Scientist: The target is a DUF2726 domain-containing protein from Paenibacillus: MWTLLSELLNQDDKYNNLIFTTQVYLKNLLNNTAKLNDEELSYVKHNSSVDFVIYYKLNKQPLLVIEVDGFSYHENNVQQSRRDVLKNGILKKYDLPLLRLATTGSNEEEKIKNELDKVLMGG

The starting antibody Fv, numbered sequentially along each chain, is: VH: EVQLVESGGDLVKPGGSLKLSCAASRFDFSFFYMSWVRQTPDKRLEWVATINGDGNKKYYPDSVKGRFTISRDNAKNTLYLQMSSLRSEDTAMYYCARIFKGNLQYWGQGTSVTVSS VL: DVVMTQTPLSLPVSLGDQASISCRSSQSLLDSDGDTYLHWYLQKPGQSPKVLMYKVSNRASGVSDRFSGSGSGTDFTLKISRVEAEDLGVYFCSQTHNKKITFGAGTKLELK

Computed backbone of the complex, before any changes:
Amino acid sequence: MWTLLSELLNQDDKYNNLIFTTQVYLKNLLNNTAKLNDEELSYVKHNSSVDFVIYYKLNKQPLLVIEVDGFSYHENNVQQSRRDVLKNGILKKYDLPLLRLATTGSNEEEKIKNELDKVLMGG
Amino acid sequence: EVQLVESGGDLVKPGGSLKLSCAASRFDFSFFYMSWVRQTPDKRLEWVATINGDGNKKYYPDSVKGRFTISRDNAKNTLYLQMSSLRSEDTAMYYCARIFKGNLQYWGQGTSVTVSS
Amino acid sequence: DVVMTQTPLSLPVSLGDQASISCRSSQSLLDSDGDTYLHWYLQKPGQSPKVLMYKVSNRASGVSDRFSGSGSGTDFTLKISRVEAEDLGVYFCSQTHNKKITFGAGTKLELK
Repeated sequence: MWTLLSELLNQDDKYNNLIFTTQVYLKNLLNNTAKLNDEELSYVKHNSSVDFVIYYKLNKQPLLVIEVDGFSYHENNVQQSRRDVLKNGILKKYDLPLLRLATTGSNEEEKIKNELDKVLMGG
Repeated sequence: EVQLVESGGDLVKPGGSLKLSCAASRFDFSFFYMSWVRQTPDKRLEWVATINGDGNKKYYPDSVKGRFTISRDNAKNTLYLQMSSLRSEDTAMYYCARIFKGNLQYWGQGTSVTVSS
Repeated sequence: DVVMTQTPLSLPVSLGDQASISCRSSQSLLDSDGDTYLHWYLQKPGQSPKVLMYKVSNRASGVSDRFSGSGSGTDFTLKISRVEAEDLGVYFCSQTHNKKITFGAGTKLELK
């Protein structure tokens, strides 16, 4: 994924002003905690993170969160599903678009381009 | 702060042509979708055209399709609207706007087009 | 084409009143990405329209928390908790769906 994002952002001139980072704490994406309920607030305070974030370089505005699923489980599927629901809900409350990709997926580059287009123009 | 300035509005006769310009500054023009939206004398808003950042995708409502062409010159940070076969119904204030997250985030001050015999 | 219907077309108020404006679409505005692309614009007298709310409930930069947006599917509401003089003007709802944009006819917020 790191290599794919690096190549994608360098190959196309319309992405010249985009950068990405890895392993971003969810709390660092939120301007405040005012929209969070108690369960969500606890989740954010426990250093929950996202795999990748693409930013608009000039103002550091987060544009797209990318999660790569399916390669690391330290807990059972029920706990992981609940955490994913919390993370998805928090990102939606703060208008942070999310793309989930499988490690064995195909067309990852095209999926990322399509999500960036939706960030600009919508559905 | 984003700045959008429209120009080229005029009084024209039906069947005539006109080209509008929109000068963009203080943002990365080539990244954003841009639109033209017009406000008719009855104060209703009508979308006219949209173009993507690199200019290869263009969208129009049926009311102007085939008569109007949106274009952009990213080297000059300028958006254009070429209007032809103008009708009295095209009389309006024409705004350019920058799109982000599906909405018209910033609007210019507009340029007035009057189509009258 | 998606038709946007606003009510009322004129809303007389006193300063300090609570105000509510309705917008209904002819089709659901829920996108397959889970977002609803319904937006509100305010045009003050002698000015260009400005974005007020986007995707139903998100306030644009610099917009007072006196403004709130709600709704889903086809029915949407903009509320002003306490009207101030700066709020007077025409409110338009708008939708973006399949790269097409349509607007409601507008609601004029004006003093009694």

Where does it sit?

Colleague: Its heavy chain covers a hydrophobic patch formed by target Leu18, Tyr56, Leu63, Leu120 and Met121. Around it, target Lys14, Lys92, Asp95 and Asp117 form salt bridges with the antibody. Nothing here has been made or assayed, so structures and outcomes alike are computed.

Scientist: What does light-chain N58R do?

Colleague: Asn58, in CDR-L2, only grazes target Lys35 and Asp95. With arginine, predicted binding is sharply reduced. It hydrogen-bonds to the target's Lys92 backbone and rests against Asp95, but heavy-chain Phe31 loses target Tyr56. Positive charge may be unwelcome among the target's lysines.

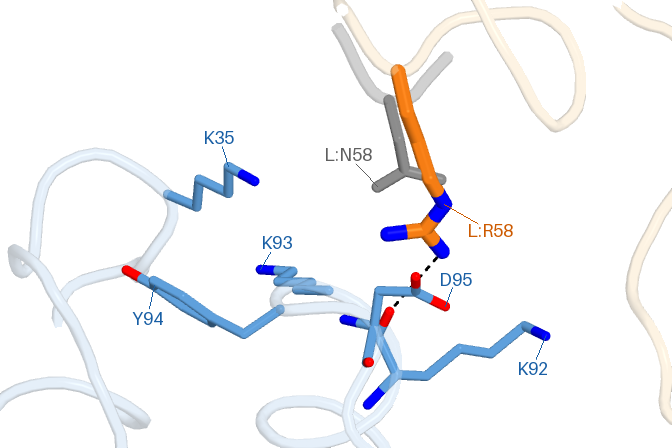
Light-chain N58R near target Lys35, Lys92 and Asp95, with the old side chain gray, the new one orange and target residues blue. The close-ups each come from a single predicted structure, whose polar contacts are dashed; a bond that most other predictions lack is treated as absent in the text.

Scientist: And heavy-chain F31M/light-chain K99E?

Colleague: Phe31, in CDR-H1, lies against target Leu18, Tyr56 and Leu120, while Lys99, in CDR-L3, forms a salt bridge with target Asp117. The pair comes out far behind in the prediction, without a reliable pose. Losing the ring or facing Asp117 with another acid could each be responsible.

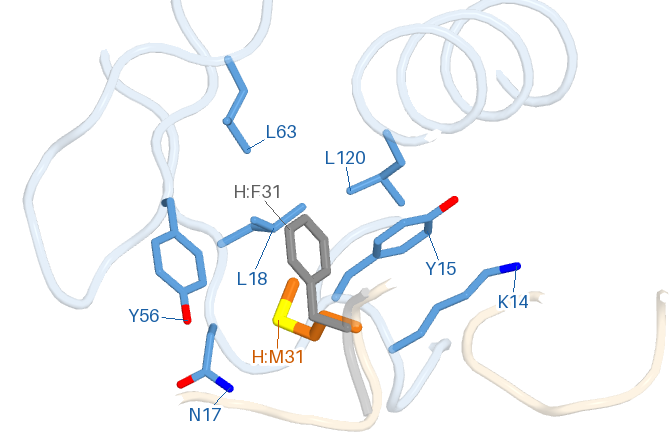
Heavy-chain F31M, overlaid on the earlier pose, near target Leu18, Tyr56 and Leu120.

Scientist: What about heavy-chain F31E/K101N?

Colleague: Besides Phe31, this replaces Lys101 in CDR-H3, which pairs with target Asp95 and makes backbone hydrogen bonds with target Val119 and Leu120. The predicted effect is strongly negative, and the docking becomes uncertain. An acid in a greasy patch and a lost salt bridge are both plausible causes.

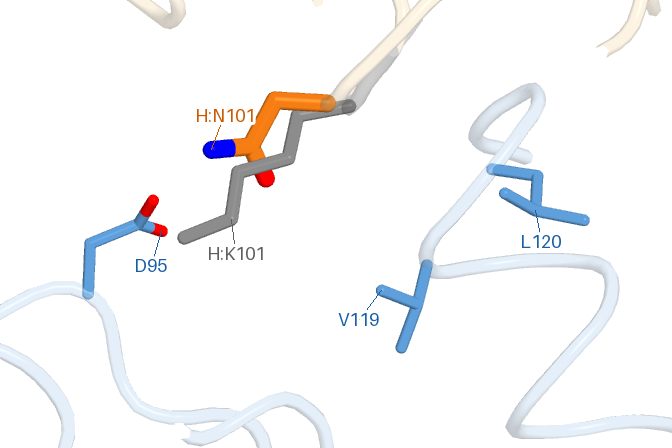
Heavy-chain K101N, overlaid on the earlier pose, near target Asp95, Val119 and Leu120.

Scientist: How does heavy-chain F31Y/G102K fare?

Colleague: Phe31 changes along with Gly102, whose CDR-H3 backbone hydrogen-bonds to that of target Leu120. Predicted binding is greatly reduced, with no dependable placement. Both replacements add bulk and polarity, and this step cannot separate them.

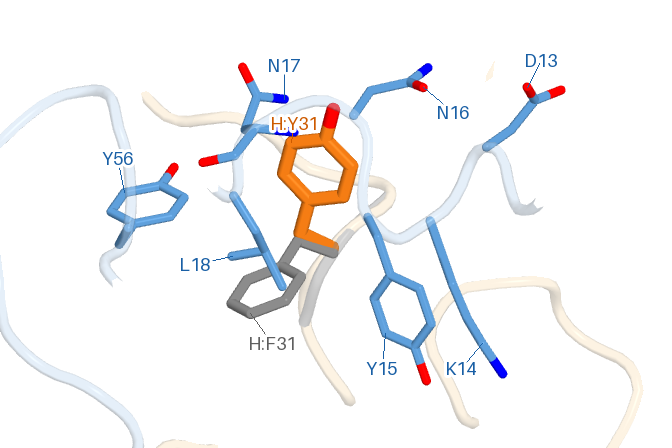
Heavy-chain F31Y, overlaid on the earlier pose, near target Asn17, Leu18 and Tyr56.

Scientist: And light-chain N58Y?

Colleague: This again replaces the asparagine that skims target Lys35 and Asp95. It comes out ahead in the prediction and becomes the current lead. Tyr58 hydrogen-bonds to the target's Lys92 backbone and lies against Asp95, which light-chain Tyr54 now engages too. Arginine reached the same residues, so tyrosine's advantage may be doing so without a charge.

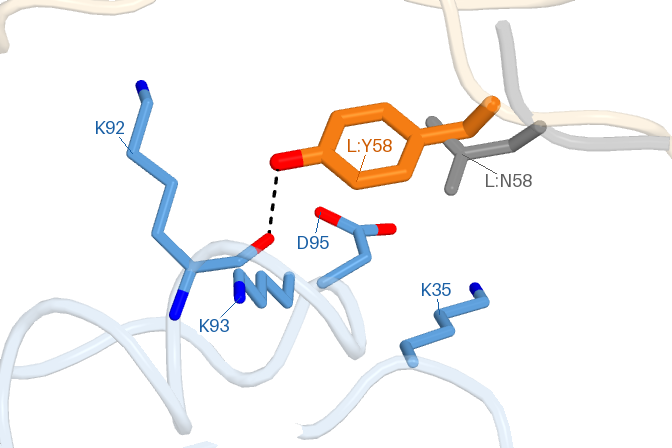
Light-chain N58Y near target Lys35, Lys92 and Asp95.

Scientist: What happens with heavy-chain G102E?

Colleague: Gly102 holds target Leu120 backbone to backbone. Glutamate has a large negative predicted effect and leaves the pose unsettled. Such a close approach probably leaves little room for a side chain, which would fit the lysine result too.

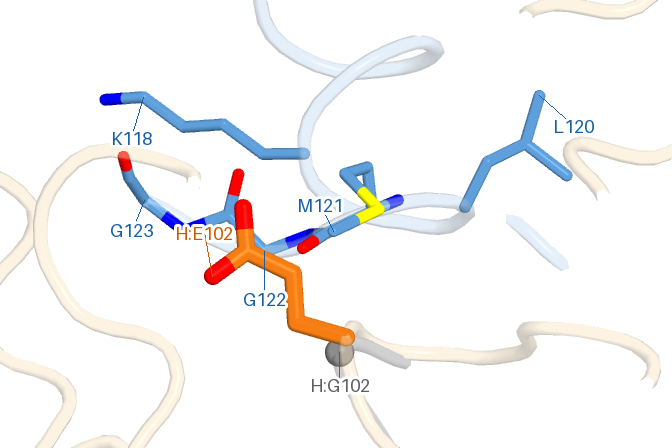
Heavy-chain G102E, overlaid on the earlier pose, near target Leu120, Met121 and Gly122.

Scientist: And heavy-chain F31K?

Colleague: In the current lead, Phe31 nestles among target Leu18, Tyr56, Leu63 and Leu120. Lysine falls far behind in the prediction, and no convincing complex emerges. Burying a charge among those residues is likely costly.

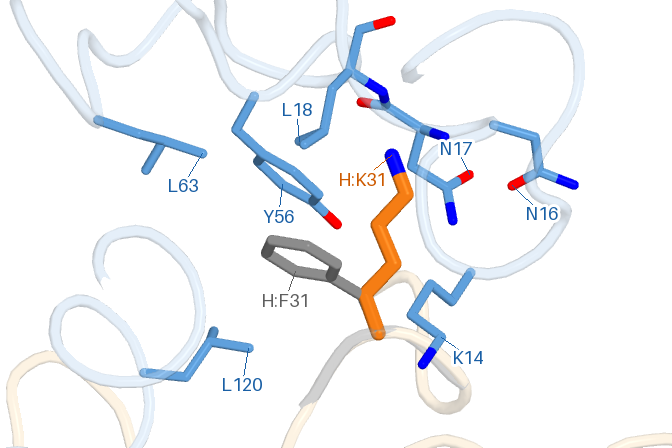
Heavy-chain F31K, overlaid on the earlier pose, near target Leu18, Tyr56, Leu63 and Leu120.

Scientist: What of heavy-chain Y33Q/light-chain Y37F?

Colleague: Tyr33, in CDR-H1, hydrogen-bonds to target Asp117 and leans on Leu120 and Met121. Tyr37, in CDR-L1, covers the target's terminal Gly122 and Gly123. Predicted binding is much reduced, and the pose is unreliable. One position loses its ring and the other its hydroxyl, and either might matter.

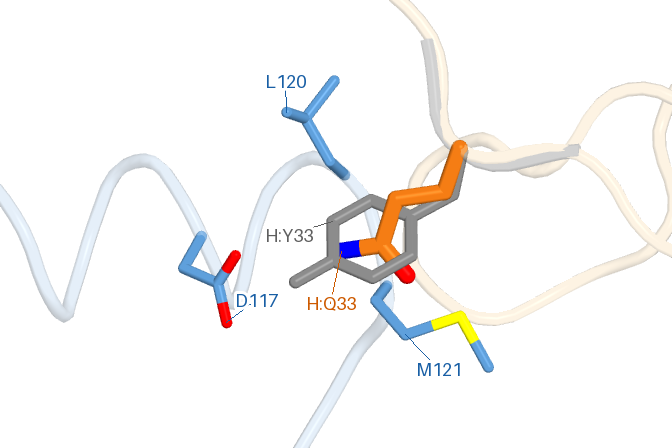
Heavy-chain Y33Q, overlaid on the earlier pose, near target Asp117, Leu120 and Met121.

Scientist: And heavy-chain Y33M by itself?

Colleague: Here light-chain Tyr37 stays, and only the tyrosine touching target Asp117, Leu120 and Met121 changes. The predicted effect is heavily negative, again without a trustworthy pose. Methionine is hydrophobic and glutamine polar, but presumably neither matches a flat ring tipped with a hydrogen-bond donor.

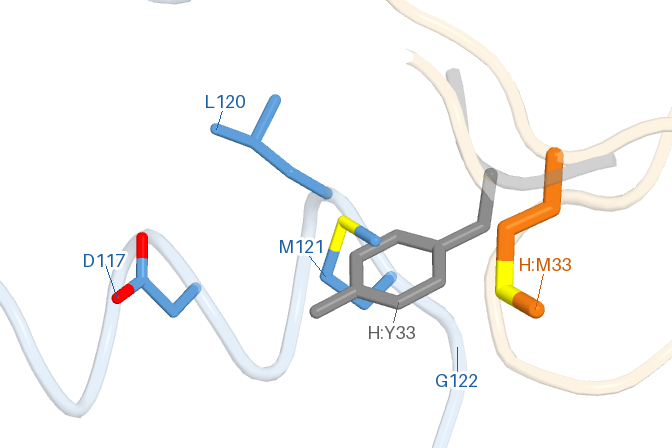
Heavy-chain Y33M near target Asp117, Leu120 and Met121.

Scientist: What does heavy-chain K101R do?

Colleague: Lys101 forms a salt bridge with target Asp95 and hydrogen-bonds to its backbone. With arginine, predicted binding is improved, and this becomes the current lead. Arg101 keeps all of lysine's contacts, while heavy-chain Asp28 shifts a hydrogen bond from target Asn17 to Tyr56. The broader guanidinium group may hold Asp95 better, though the contacts alone don't explain the gain.

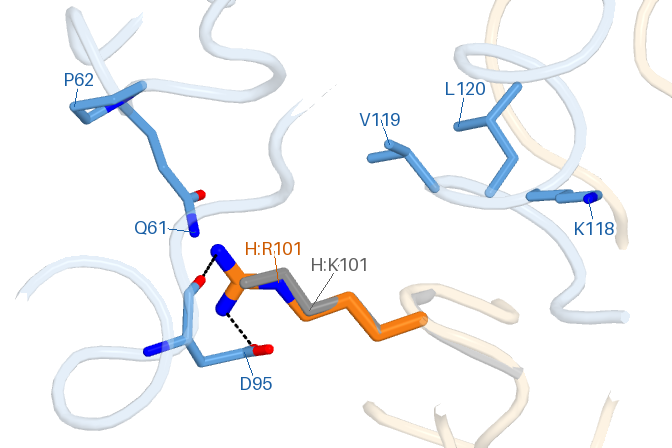
Heavy-chain K101R near target Asp95, Val119 and Leu120.

Scientist: How about heavy-chain I99L/light-chain D31N?

Colleague: Ile99, in CDR-H3, touches target Met121, and Asp31, in CDR-L1, touches target Gly123. Together the replacements come out behind in the prediction. Both contacts survive, and Asn31 adds a hydrogen bond to the Gly123 backbone. However, heavy-chain Asp28 switches back to target Asn17, and light-chain Gly34 loses its bond to target Lys92. The loops may shift a little, but neither replacement can be singled out.

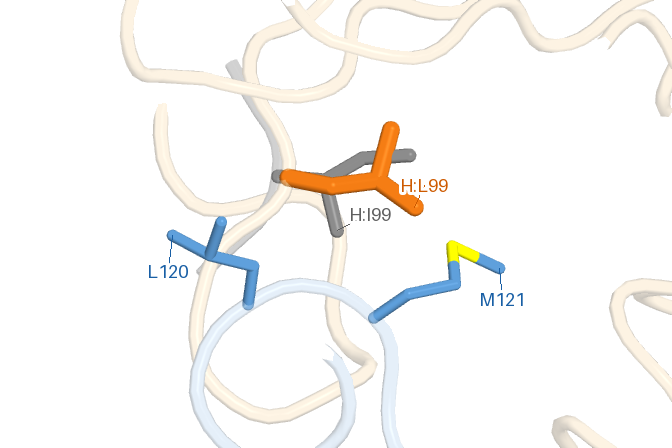
Heavy-chain I99L near target Leu120 and Met121.

Scientist: And heavy-chain F32Y?

Colleague: Phe32, in CDR-H1, rests on target Tyr56 and Leu120 in the current lead. The predicted effect is negative. Tyr32 makes no lasting contact with the target, and heavy-chain Asp28 loses its hydrogen bonds to Tyr56. The added hydroxyl may nudge the loop out of place.

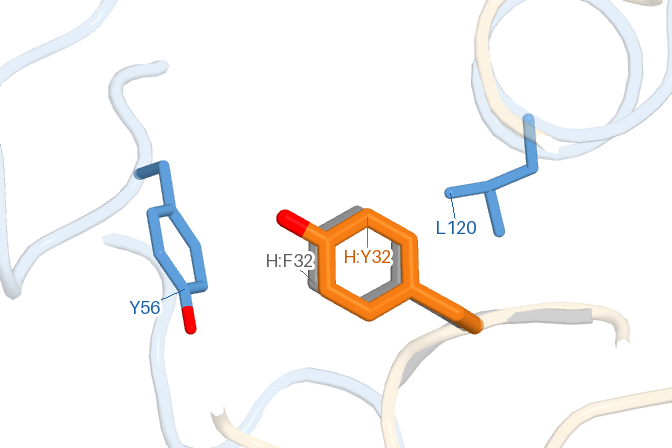
Heavy-chain F32Y near target Tyr56 and Leu120.

Scientist: What about heavy-chain F31Y alone?

Colleague: Phe31 now contacts target Asn17 as well as Leu18, Tyr56, Leu63 and Leu120. Tyrosine comes out far behind in the prediction, with the docking in doubt. So this replacement hurts even without G102K, perhaps because the pocket offers a hydroxyl neither room nor a partner.

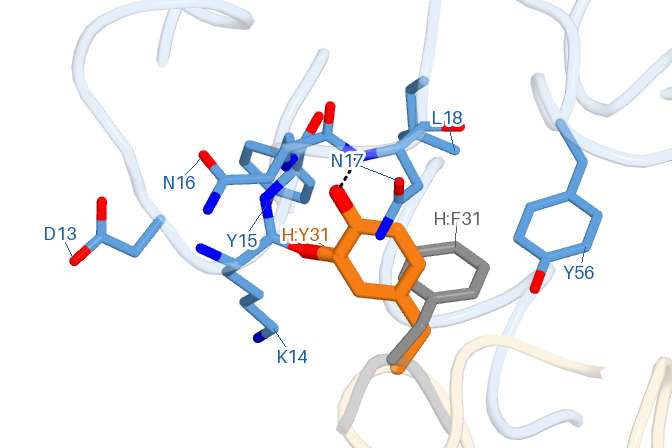
Heavy-chain F31Y near target Asn17, Leu18 and Tyr56.

Scientist: And heavy-chain F31I?

Colleague: The same ring, seated in that hydrophobic pocket, gives way to a branched side chain. Predicted binding is steeply reduced. Ile31 touches target Lys14 and Tyr56 but misses Leu18, Leu63 and Leu120, and heavy-chain Gly102 moves its backbone bond from target Leu120 to Met121. The pocket seems to need phenylalanine's shape and reach as well as its hydrophobicity.

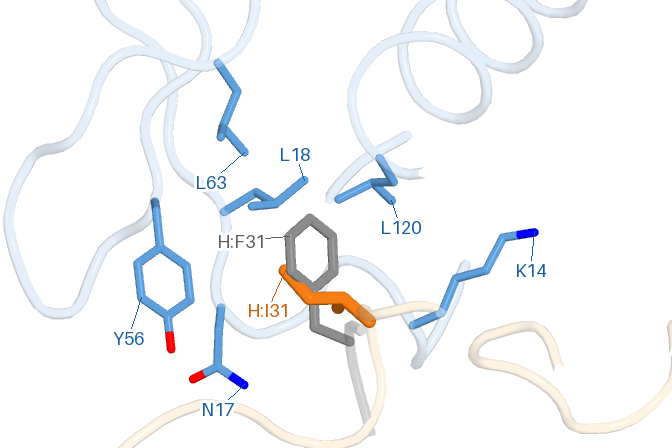
Heavy-chain F31I near target Lys14, Leu18, Tyr56 and Leu120.

Scientist: What does heavy-chain D28A/S30N do?

Colleague: Both sit in CDR-H1. Asp28 touches target Asn17 and hydrogen-bonds to Tyr56 through side chain and backbone, while Ser30 has no regular partner. The predicted effect is positive, making this the current lead. Ala28 keeps the packing and the backbone bond, Asn30 hydrogen-bonds to the target's Asp13 backbone, and heavy-chain Phe31 gains target Tyr15. The new bond or the removed charge could help, but they are not tested apart.

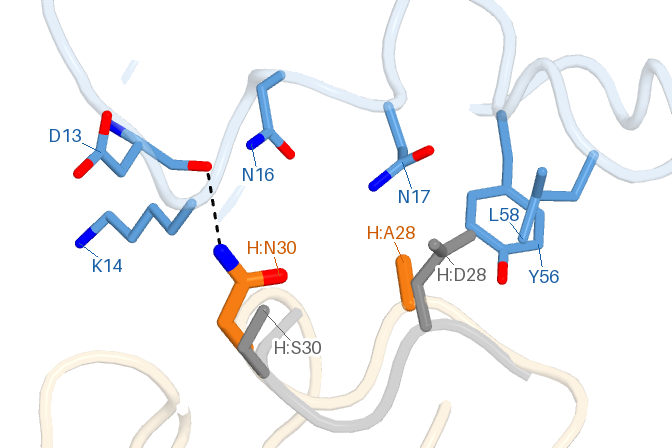
Heavy-chain D28A/S30N near target Asp13, Asn17 and Tyr56.

Scientist: Which design is best overall?

Colleague: The one carrying heavy-chain D28A/S30N/K101R and light-chain N58Y. It comes out far ahead of the start in the prediction, with a confidently modelled interface.

Its sequence is: VH: EVQLVESGGDLVKPGGSLKLSCAASRFAFNFFYMSWVRQTPDKRLEWVATINGDGNKKYYPDSVKGRFTISRDNAKNTLYLQMSSLRSEDTAMYYCARIFRGNLQYWGQGTSVTVSS VL: DVVMTQTPLSLPVSLGDQASISCRSSQSLLDSDGDTYLHWYLQKPGQSPKVLMYKVSYRASGVSDRFSGSGSGTDFTLKISRVEAEDLGVYFCSQTHNKKITFGAGTKLELK

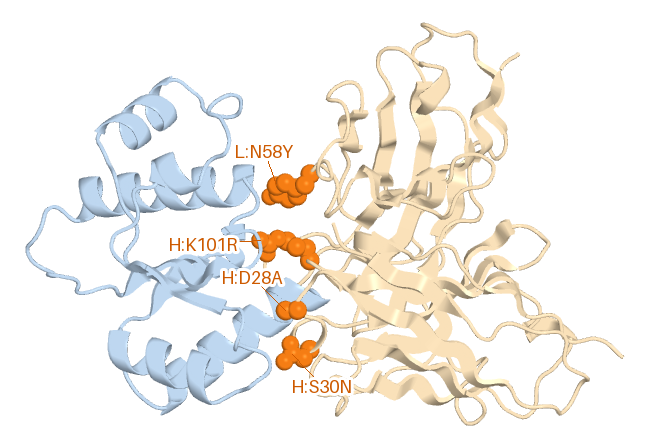
The final complex, with the target pale blue, the binder pale orange and side chains that differ from the start as orange spheres.

Scientist: So what does this target want from a binder?

Colleague: The predictions favor an aromatic core in the heavy chain. That means phenylalanine at 31 and 32 against the target's Tyr56 and Leu120 patch, and tyrosine at 33 reaching target Asp117. They favor glycine at heavy-chain 102, where the backbones meet, and arginine at 101 facing target Asp95.

At the rim, they favor tyrosine at light-chain 58, beside target Lys92, and heavy-chain Ala28 with Asn30 as a pair. Light-chain Lys99 keeps its salt bridge to target Asp117, though its worth is never isolated.

They argue against charge or altered shape at heavy-chain 31, a hydroxyl at 31 or 32, losing the tyrosine at 33, a long charged side chain at 102, and arginine at light-chain 58.